# Designing an antibody Fv against a Pseudomonadota globin

The target is a globin from Pseudomonadota: MKDIAQAIGRATVDAVVADFYTRVRAHPRLSIPFARVADWPRHEAHIAHFWWTSLGGERYLDVDYRVGPKHVEVGVTDALLDDWLALFATTLADHLPDELAAPWYERAARIGQSLLFLAAFAGHPHGGAPGGRA

The starting Fv, numbered sequentially along each chain: VH: EVQLVQSGAEVKKPGESLKISCKASGYKSFILQIGWVRQMPGKGLEWMGIIAVNVSRIRYSPSFQGQVTISADKSISTAYLQWSSLKASDTAMYYCARIQPPSRALDYWGQGTLVTVSS VL: DIQMTQSPSSLSASVGDRVTITCQASQDIYNSLNWYQQKPGKAPKLLIYDASKLQTGVPSRFSGSGSGTDFTLTISSLQPEDIATYYCQQGFDPSNQTFGQGTKVEIK

Co-folded model of the target and the binder:
Amino acid sequence: MKDIAQAIGRATVDAVVADFYTRVRAHPRLSIPFARVADWPRHEAHIAHFWWTSLGGERYLDVDYRVGPKHVEVGVTDALLDDWLALFATTLADHLPDELAAPWYERAARIGQSLLFLAAFAGHPHGGAPGGRA
Amino acid sequence: EVQLVQSGAEVKKPGESLKISCKASGYKSFILQIGWVRQMPGKGLEWMGIIAVNVSRIRYSPSFQGQVTISADKSISTAYLQWSSLKASDTAMYYCARIQPPSRALDYWGQGTLVTVSS
Amino acid sequence: DIQMTQSPSSLSASVGDRVTITCQASQDIYNSLNWYQQKPGKAPKLLIYDASKLQTGVPSRFSGSGSGTDFTLTISSLQPEDIATYYCQQGFDPSNQTFGQGTKVEIK
Repeated sequence: MKDIAQAIGRATVDAVVADFYTRVRAHPRLSIPFARVADWPRHEAHIAHFWWTSLGGERYLDVDYRVGPKHVEVGVTDALLDDWLALFATTLADHLPDELAAPWYERAARIGQSLLFLAAFAGHPHGGAPGGRA
Repeated sequence: EVQLVQSGAEVKKPGESLKISCKASGYKSFILQIGWVRQMPGKGLEWMGIIAVNVSRIRYSPSFQGQVTISADKSISTAYLQWSSLKASDTAMYYCARIQPPSRALDYWGQGTLVTVSS
Repeated sequence: DIQMTQSPSSLSASVGDRVTITCQASQDIYNSLNWYQQKPGKAPKLLIYDASKLQTGVPSRFSGSGSGTDFTLTISSLQPEDIATYYCQQGFDPSNQTFGQGTKVEIK
């Protein structure tokens, strides 16, 4: 059960993340918070590593602090999270069978909800990076 | 083929509680999002809110926030719409429908549940 | 809130006529506009999604066009079974997917 990362495979995690952020850049609302990303390949590599370890995989990058994803002007809103999760779900469905896509999607939804809770307590306006830790 | 089967018609009095259901079957995606739509007698369609069933993420239309409760039981692929205290103005047809991402189109609809609230 | 305004509220046309219904959004919704048909006593049925894409099983006499704020549903040759009320709906705002007020189509 906890070997979701190995069942999916690292190459597939990389492909999902790359495809997802290609879709994000083309999205009418999600693209706006990501306008400040300067190095998409590096950003995507850090996000892919995050998801790999979140799904139970062993670390393979030497990321020493929260810098890669730390463009967190935390302003995650319900509307941005809705857009993010919908786009992520369709991306997952395009790459994975349901039994692998579903647990990854559910984890993303839990993380997103936690970021909304933190944003509400911090009083941040909307407009922050969607999916939080990206 | 996706099917949404709603619970039967209800005749209630003001102040009573009510919970109606929408059971989904025949879908292939791990994503199940159910929207609720109200249609008052002789009127148009009104968006009430949405639930992503597998993760219990709920969003309400501003007009319905605090007026109803949307919930789900993912183990039986069922969404619910609930009132704690019905009003006569809640008399309407209530539809559930599946949300097709990314268009957010309502591509499959339940048959509707008529709720009549009268003294 | 994104408000959706349909025109006309109702119309009567003869079998074989070309029928056009318009829908206007209060802000740019890109192509995130869906069209539904509702016959009396029945649940609505999806006709067109993403402004112009025909849902599976819908006759080709139905078509959608437009983007931004102005959208059109066209029935190229009205049939007796097309008597219904037609609704547009924006899918752009995930928190509030508002409908237009509807257009009732009748046969004269």

Every structure and binding outcome here is a computational prediction, not a measurement.

## 1. Heavy-chain R57H

Problem: R57, in CDR-H2, forms salt bridges with target D78 and D82, hydrogen-bonds to Q113 and the D78 backbone, and lies against L81. How does R57H affect recognition of the target?

Solution: Predicted recognition suffers greatly, and the starting design remains the parent. The candidate cannot be placed reliably on the target. Histidine, shorter and mostly neutral, probably cannot bridge the two aspartates.

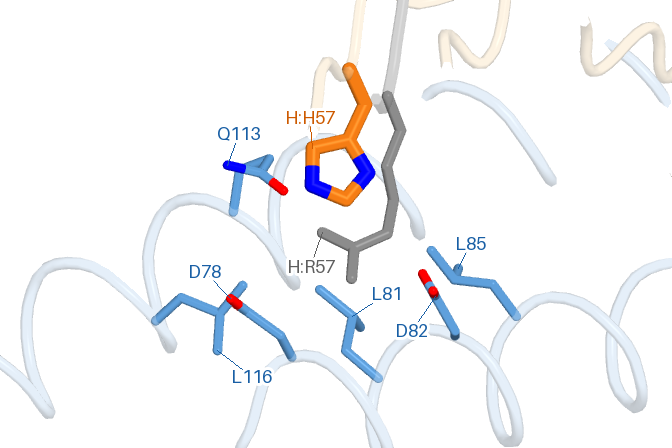
Heavy-chain R57H near target D78, L81, D82 and Q113, with the old side chain gray, the new one orange and target residues blue. Only one of the repeated predictions is pictured each time, with dashes for its possible hydrogen bonds; the text goes by what most predictions agree on, which may be fewer bonds.

## 2. Heavy-chain V55I

Problem: V55, in CDR-H2, rests against target Y105, E106 and A109. After V55I, does the Fv bind more or less avidly?

Solution: More avidly, the prediction suggests, and this candidate becomes the parent. Isoleucine touches the same residues. Its extra carbon may fit this helical surface a little more snugly, though the contacts show no difference.

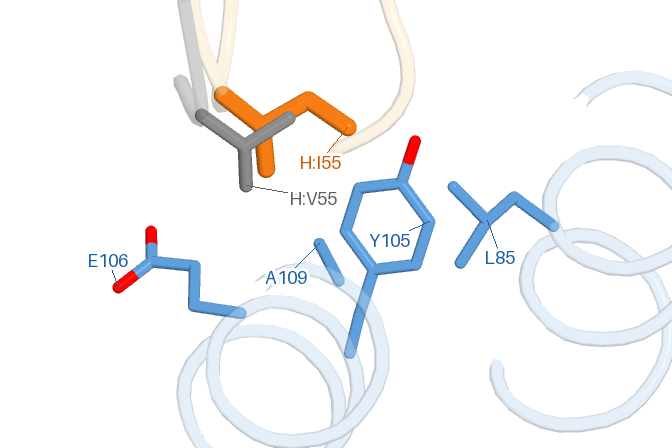
Heavy-chain V55I near target Y105, E106 and A109.

## 3. Heavy-chain R104E

Problem: R104, in CDR-H3, forms a salt bridge with target D83 but sits near the like-charged R29. Say whether R104E hurts or helps.

Solution: It hurts predicted binding badly, so the parent stays. Glutamate puts a negative charge beside D83, and heavy-chain R59 no longer packs against D82. Repulsion from this acidic patch likely outweighs any relief near R29.

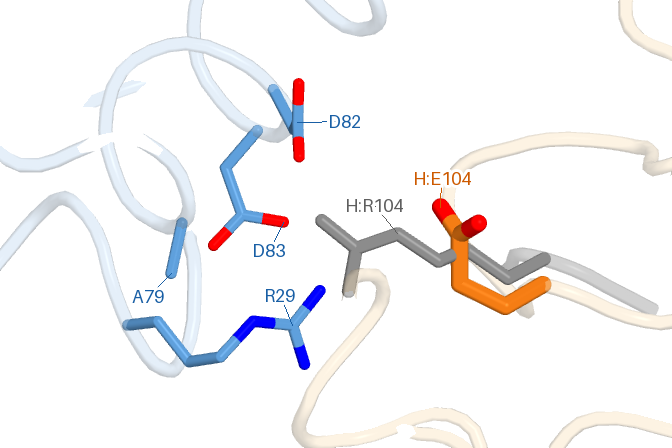
Heavy-chain R104E near target R29, D82 and D83.

## 4. Heavy-chain I55S

Problem: The parent's I55 lies against target Y105, E106 and A109. Does I55S reduce affinity?

Solution: Yes, predicted affinity falls sharply, and the substitution is dropped. No dependable binding arrangement emerges. Small, polar serine presumably cannot supply the nonpolar surface this spot needs.

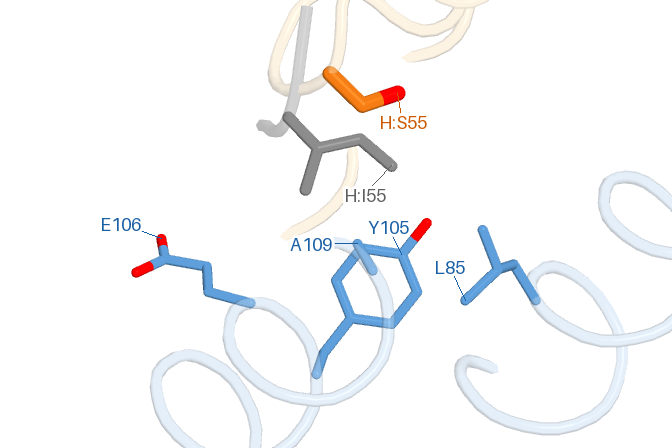
Heavy-chain I55S near target Y105, E106 and A109.

## 5. Light-chain F92N

Problem: F92, in CDR-L3, leans on target R29. How does F92N look for binding?

Solution: Unremarkable, with predicted binding about the same, so F92 stays. Asparagine hydrogen-bonds to R29, while packing is lost between heavy-chain R59 and target D82, and between light-chain Y30 and target P28. The ring appears dispensable.

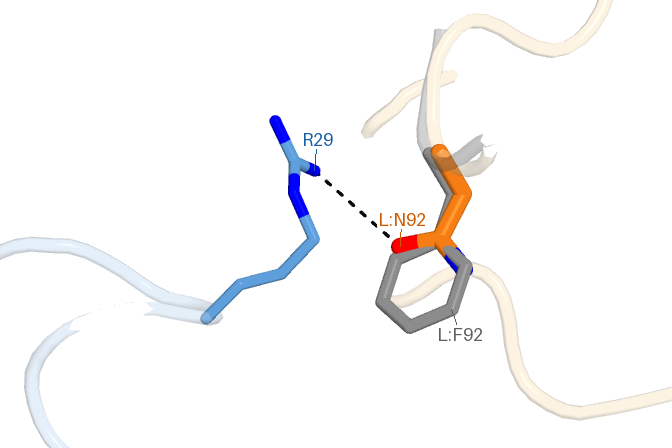
Light-chain F92N beside target R29.

## 6. Heavy-chain P101R

Problem: P101, in CDR-H3, only grazes target A86 and T90. What does P101R do to recognition?

Solution: Predicted recognition looks essentially the same, and the parent is kept. Arginine forms salt bridges with target D82 and D83 and contacts A86, but approaches the positive R29. Other salt bridges appear, while heavy-chain F30, R57 and R59 each lose a hydrogen bond. The gains and costs may cancel.

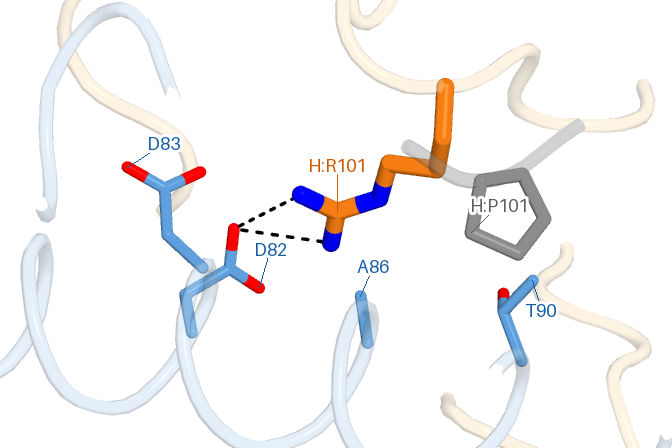
Heavy-chain P101R near target D82, D83, A86 and T90.

## 7. Heavy-chain F30R

Problem: F30, in CDR-H1, nestles among target A89, A93, D98, A101, A102 and Y105, with a backbone hydrogen bond to D98. After F30R, is binding more or less avid?

Solution: Less avid in the model, so F30 stays. Arginine merely brushes D98. This alanine-rich surface probably suits a broad hydrophobic ring better than a flexible charged chain, even with an aspartate nearby.

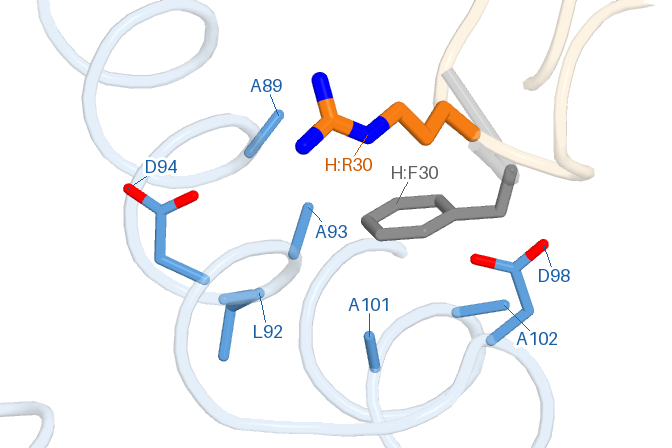
Heavy-chain F30R near target A89, A93, D98, A101 and A102.

## 8. Heavy-chain R59N

Problem: R59, in CDR-H2, lies against target D78 and D82, hydrogen-bonding to the backbone of the first and forming a salt bridge with the second. Does R59N hurt or help?

Solution: It hurts predicted binding and is set aside. Asparagine makes only a hydrogen bond to D82. New backbone bonds to target R29, from heavy-chain P102 and light-chain G91, apparently cannot make up for the lost charge and reach.

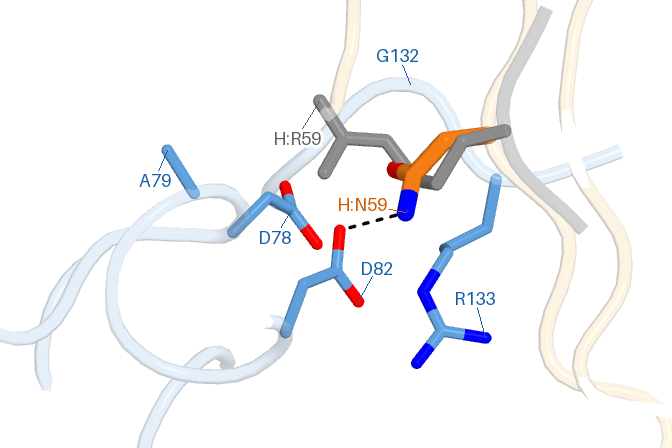
Heavy-chain R59N near target D78, A79 and D82.

## 9. Heavy-chain N54G

Problem: N54, in CDR-H2, makes only glancing contact with target Y105 and E106. Does N54G reduce affinity?

Solution: No, it raises predicted affinity, and this candidate becomes the parent. Glycine itself just skims E106. Elsewhere in the heavy chain, K28 gains a salt bridge with target D98 and I31 reaches A93, while F30 loses its A89 contact and F30 and R59 each lose a hydrogen bond. Glycine's small size and flexibility may let the loops settle differently.

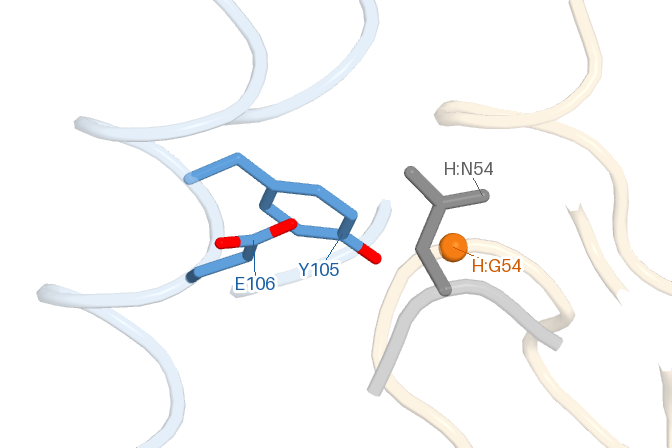
Heavy-chain N54G near target Y105 and E106.

## 10. Light-chain P94N

Problem: P94, in CDR-L3, sits against target A79 and D82. How does P94N look for binding?

Solution: Predicted binding is about unchanged, and P94 stays. Asparagine keeps the D82 contact but not the one with A79, and heavy-chain P101 slips off target A86. These contacts seem to matter little.

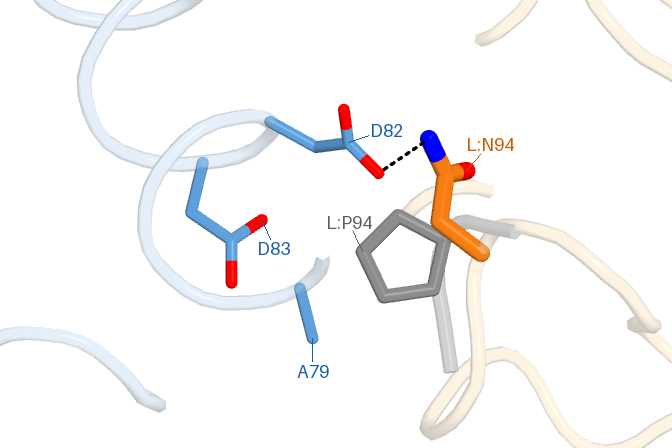
Light-chain P94N near target A79, D82 and D83.

## 11. Heavy-chain P102V

Problem: P102, in CDR-H3, lies against target H27 and P28, and makes a backbone hydrogen bond with R29. How does P102V affect recognition?

Solution: Predicted recognition improves, making this candidate the parent. Valine keeps all those contacts. Heavy-chain P101 now packs against target T90, while heavy-chain R104 loses its salt bridge with D83. Removing proline's backbone constraint may help the loop fit, though the contacts do not establish this.

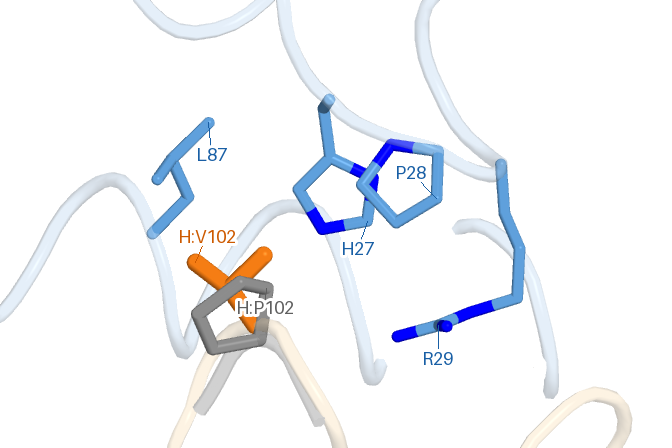
Heavy-chain P102V near target H27, P28 and R29.

## 12. Light-chain F92N

Problem: In the current parent, F92 still rests on target R29. After F92N in this setting, does the Fv bind more or less avidly?

Solution: Apparently neither; predicted binding holds steady, and F92 is kept. This time asparagine hardly reaches R29, which suggests that neither the ring nor the earlier hydrogen bond contributes much.

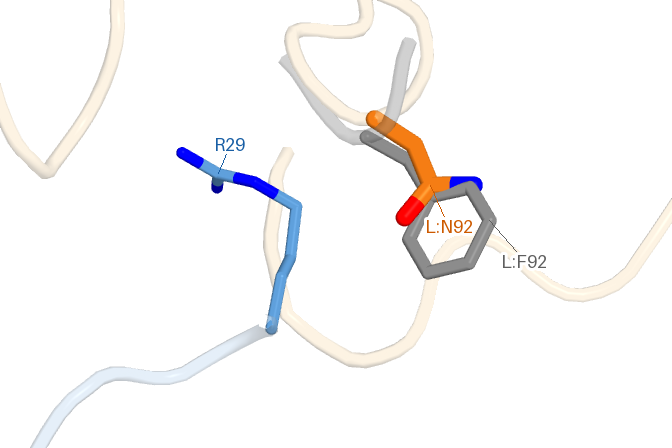
Light-chain F92N beside target R29.

## 13. Heavy-chain K28R

Problem: K28, in CDR-H1, lies against target D98 and forms a salt bridge with it. Say whether K28R hurts or helps.

Solution: Neither, by prediction, so K28 stays. Arginine keeps the salt bridge, touches target A93 and hydrogen-bonds to the backbones of A93 and L96, while light-chain G91 loses its bond to R29. Either positive side chain seems adequate.

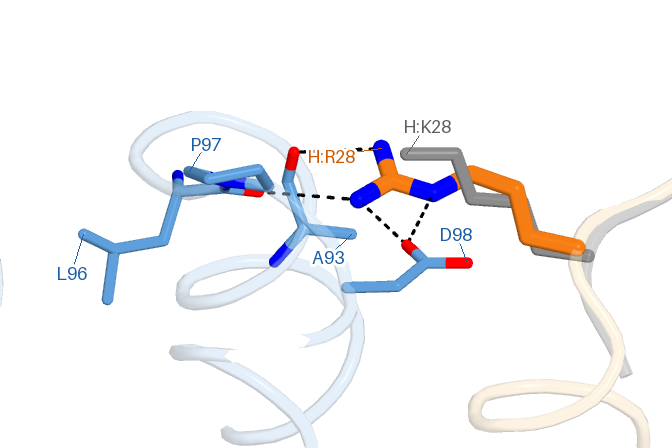
Heavy-chain K28R near target A93, L96 and D98.

## 14. Light-chain G91R

Problem: G91, in CDR-L3, makes a backbone hydrogen bond with target R29. Does G91R reduce affinity?

Solution: Yes, predicted affinity drops, and the parent stands. The bond disappears and the new arginine sits near R29, while heavy-chain V102 and R104 lose their packing against target P28 and R29, respectively. Charge repulsion and added bulk likely disturb the fit to this loop.

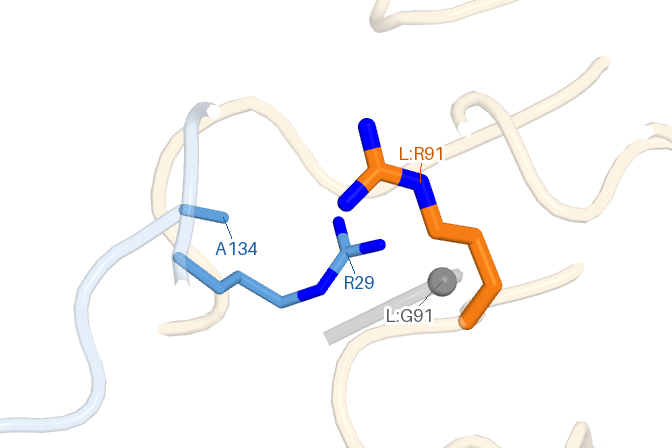
Light-chain G91R beside target R29.

## 15. Heavy-chain I55F

Problem: I55 still contacts target Y105, E106 and A109. How does I55F look for binding?

Solution: Poor; predicted binding deteriorates, and I55 stays. Phenylalanine keeps Y105 and E106 but loses A109. Despite some new contacts elsewhere, heavy-chain R57 loses its hydrogen bond to the target D78 backbone, and heavy-chain K28 and I31 lose packing. The ring is probably too bulky here.

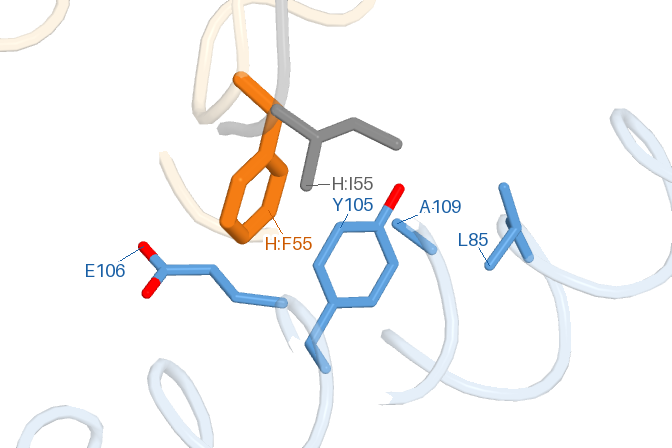
Heavy-chain I55F near target Y105, E106 and A109.

## 16. Heavy-chain I55V

Problem: I55 meets target Y105, E106 and A109, with G54 as its heavy-chain neighbor. What does I55V do to recognition?

Solution: Predicted recognition is essentially the same, so the parent is retained. Valine touches the same residues, and light-chain S95 gains a hydrogen bond to target D82. Isoleucine's earlier advantage may depend on its surroundings, since N54G and P102V have been added in the meantime.

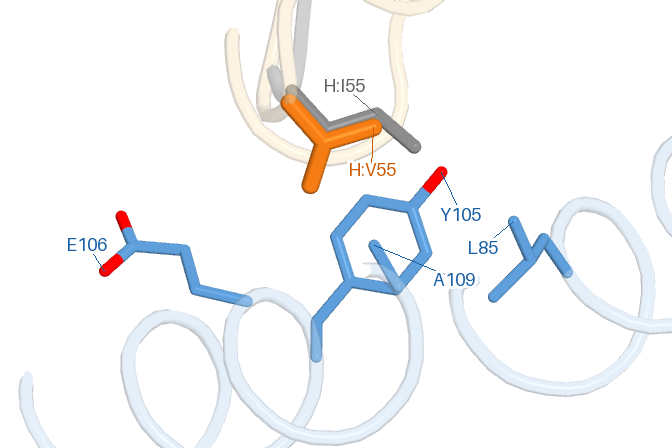
Heavy-chain I55V near target Y105, E106 and A109.

## What this target wants from a binder

The best design is candidate 11, which carries heavy-chain N54G, V55I and P102V. It is predicted to bind far better than the start, with a confidently modelled interface.

Its sequence: VH: EVQLVQSGAEVKKPGESLKISCKASGYKSFILQIGWVRQMPGKGLEWMGIIAVGISRIRYSPSFQGQVTISADKSISTAYLQWSSLKASDTAMYYCARIQPVSRALDYWGQGTLVTVSS VL: DIQMTQSPSSLSASVGDRVTITCQASQDIYNSLNWYQQKPGKAPKLLIYDASKLQTGVPSRFSGSGSGTDFTLTISSLQPEDIATYYCQQGFDPSNQTFGQGTKVEIK

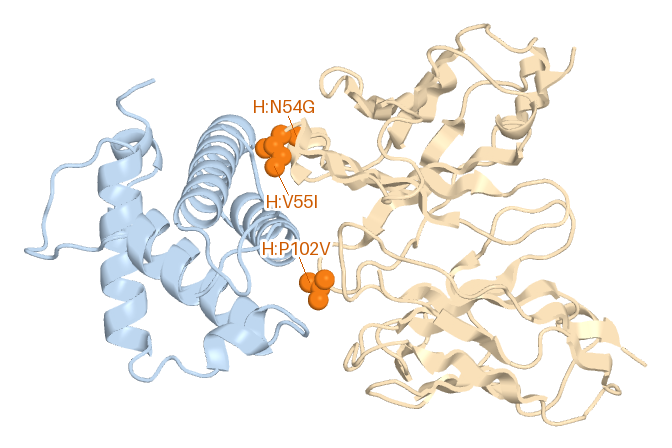
The final complex, with the target pale blue, the binder pale orange and side chains that differ from the start as orange spheres.

The predictions favor long, positive side chains at heavy-chain 57 and 59, facing the acidic patch of target D78 and D82. At heavy-chain 28, lysine and arginine pair equally well with target D98.

They also favor hydrophobic groups of the right size: phenylalanine at heavy-chain 30, against the alanines near target Y105, and isoleucine or valine at heavy-chain 55, against target Y105, E106 and A109. Glycine is preferred to asparagine at heavy-chain 54.

Along the target's H27–R29 loop, they favor valine at heavy-chain 102 and glycine at light-chain 91, both making backbone hydrogen bonds with R29. Light-chain 92 and 94 tolerate asparagine.

The predictions argue against shortening the CDR-H2 arginines, against serine or phenylalanine at heavy-chain 55, and against arginine at heavy-chain 30 or light-chain 91. They strongly disfavor glutamate at heavy-chain 104, even though arginine's salt bridge there appears dispensable. Extra salt bridges or hydrogen bonds alone do not ensure better predicted binding.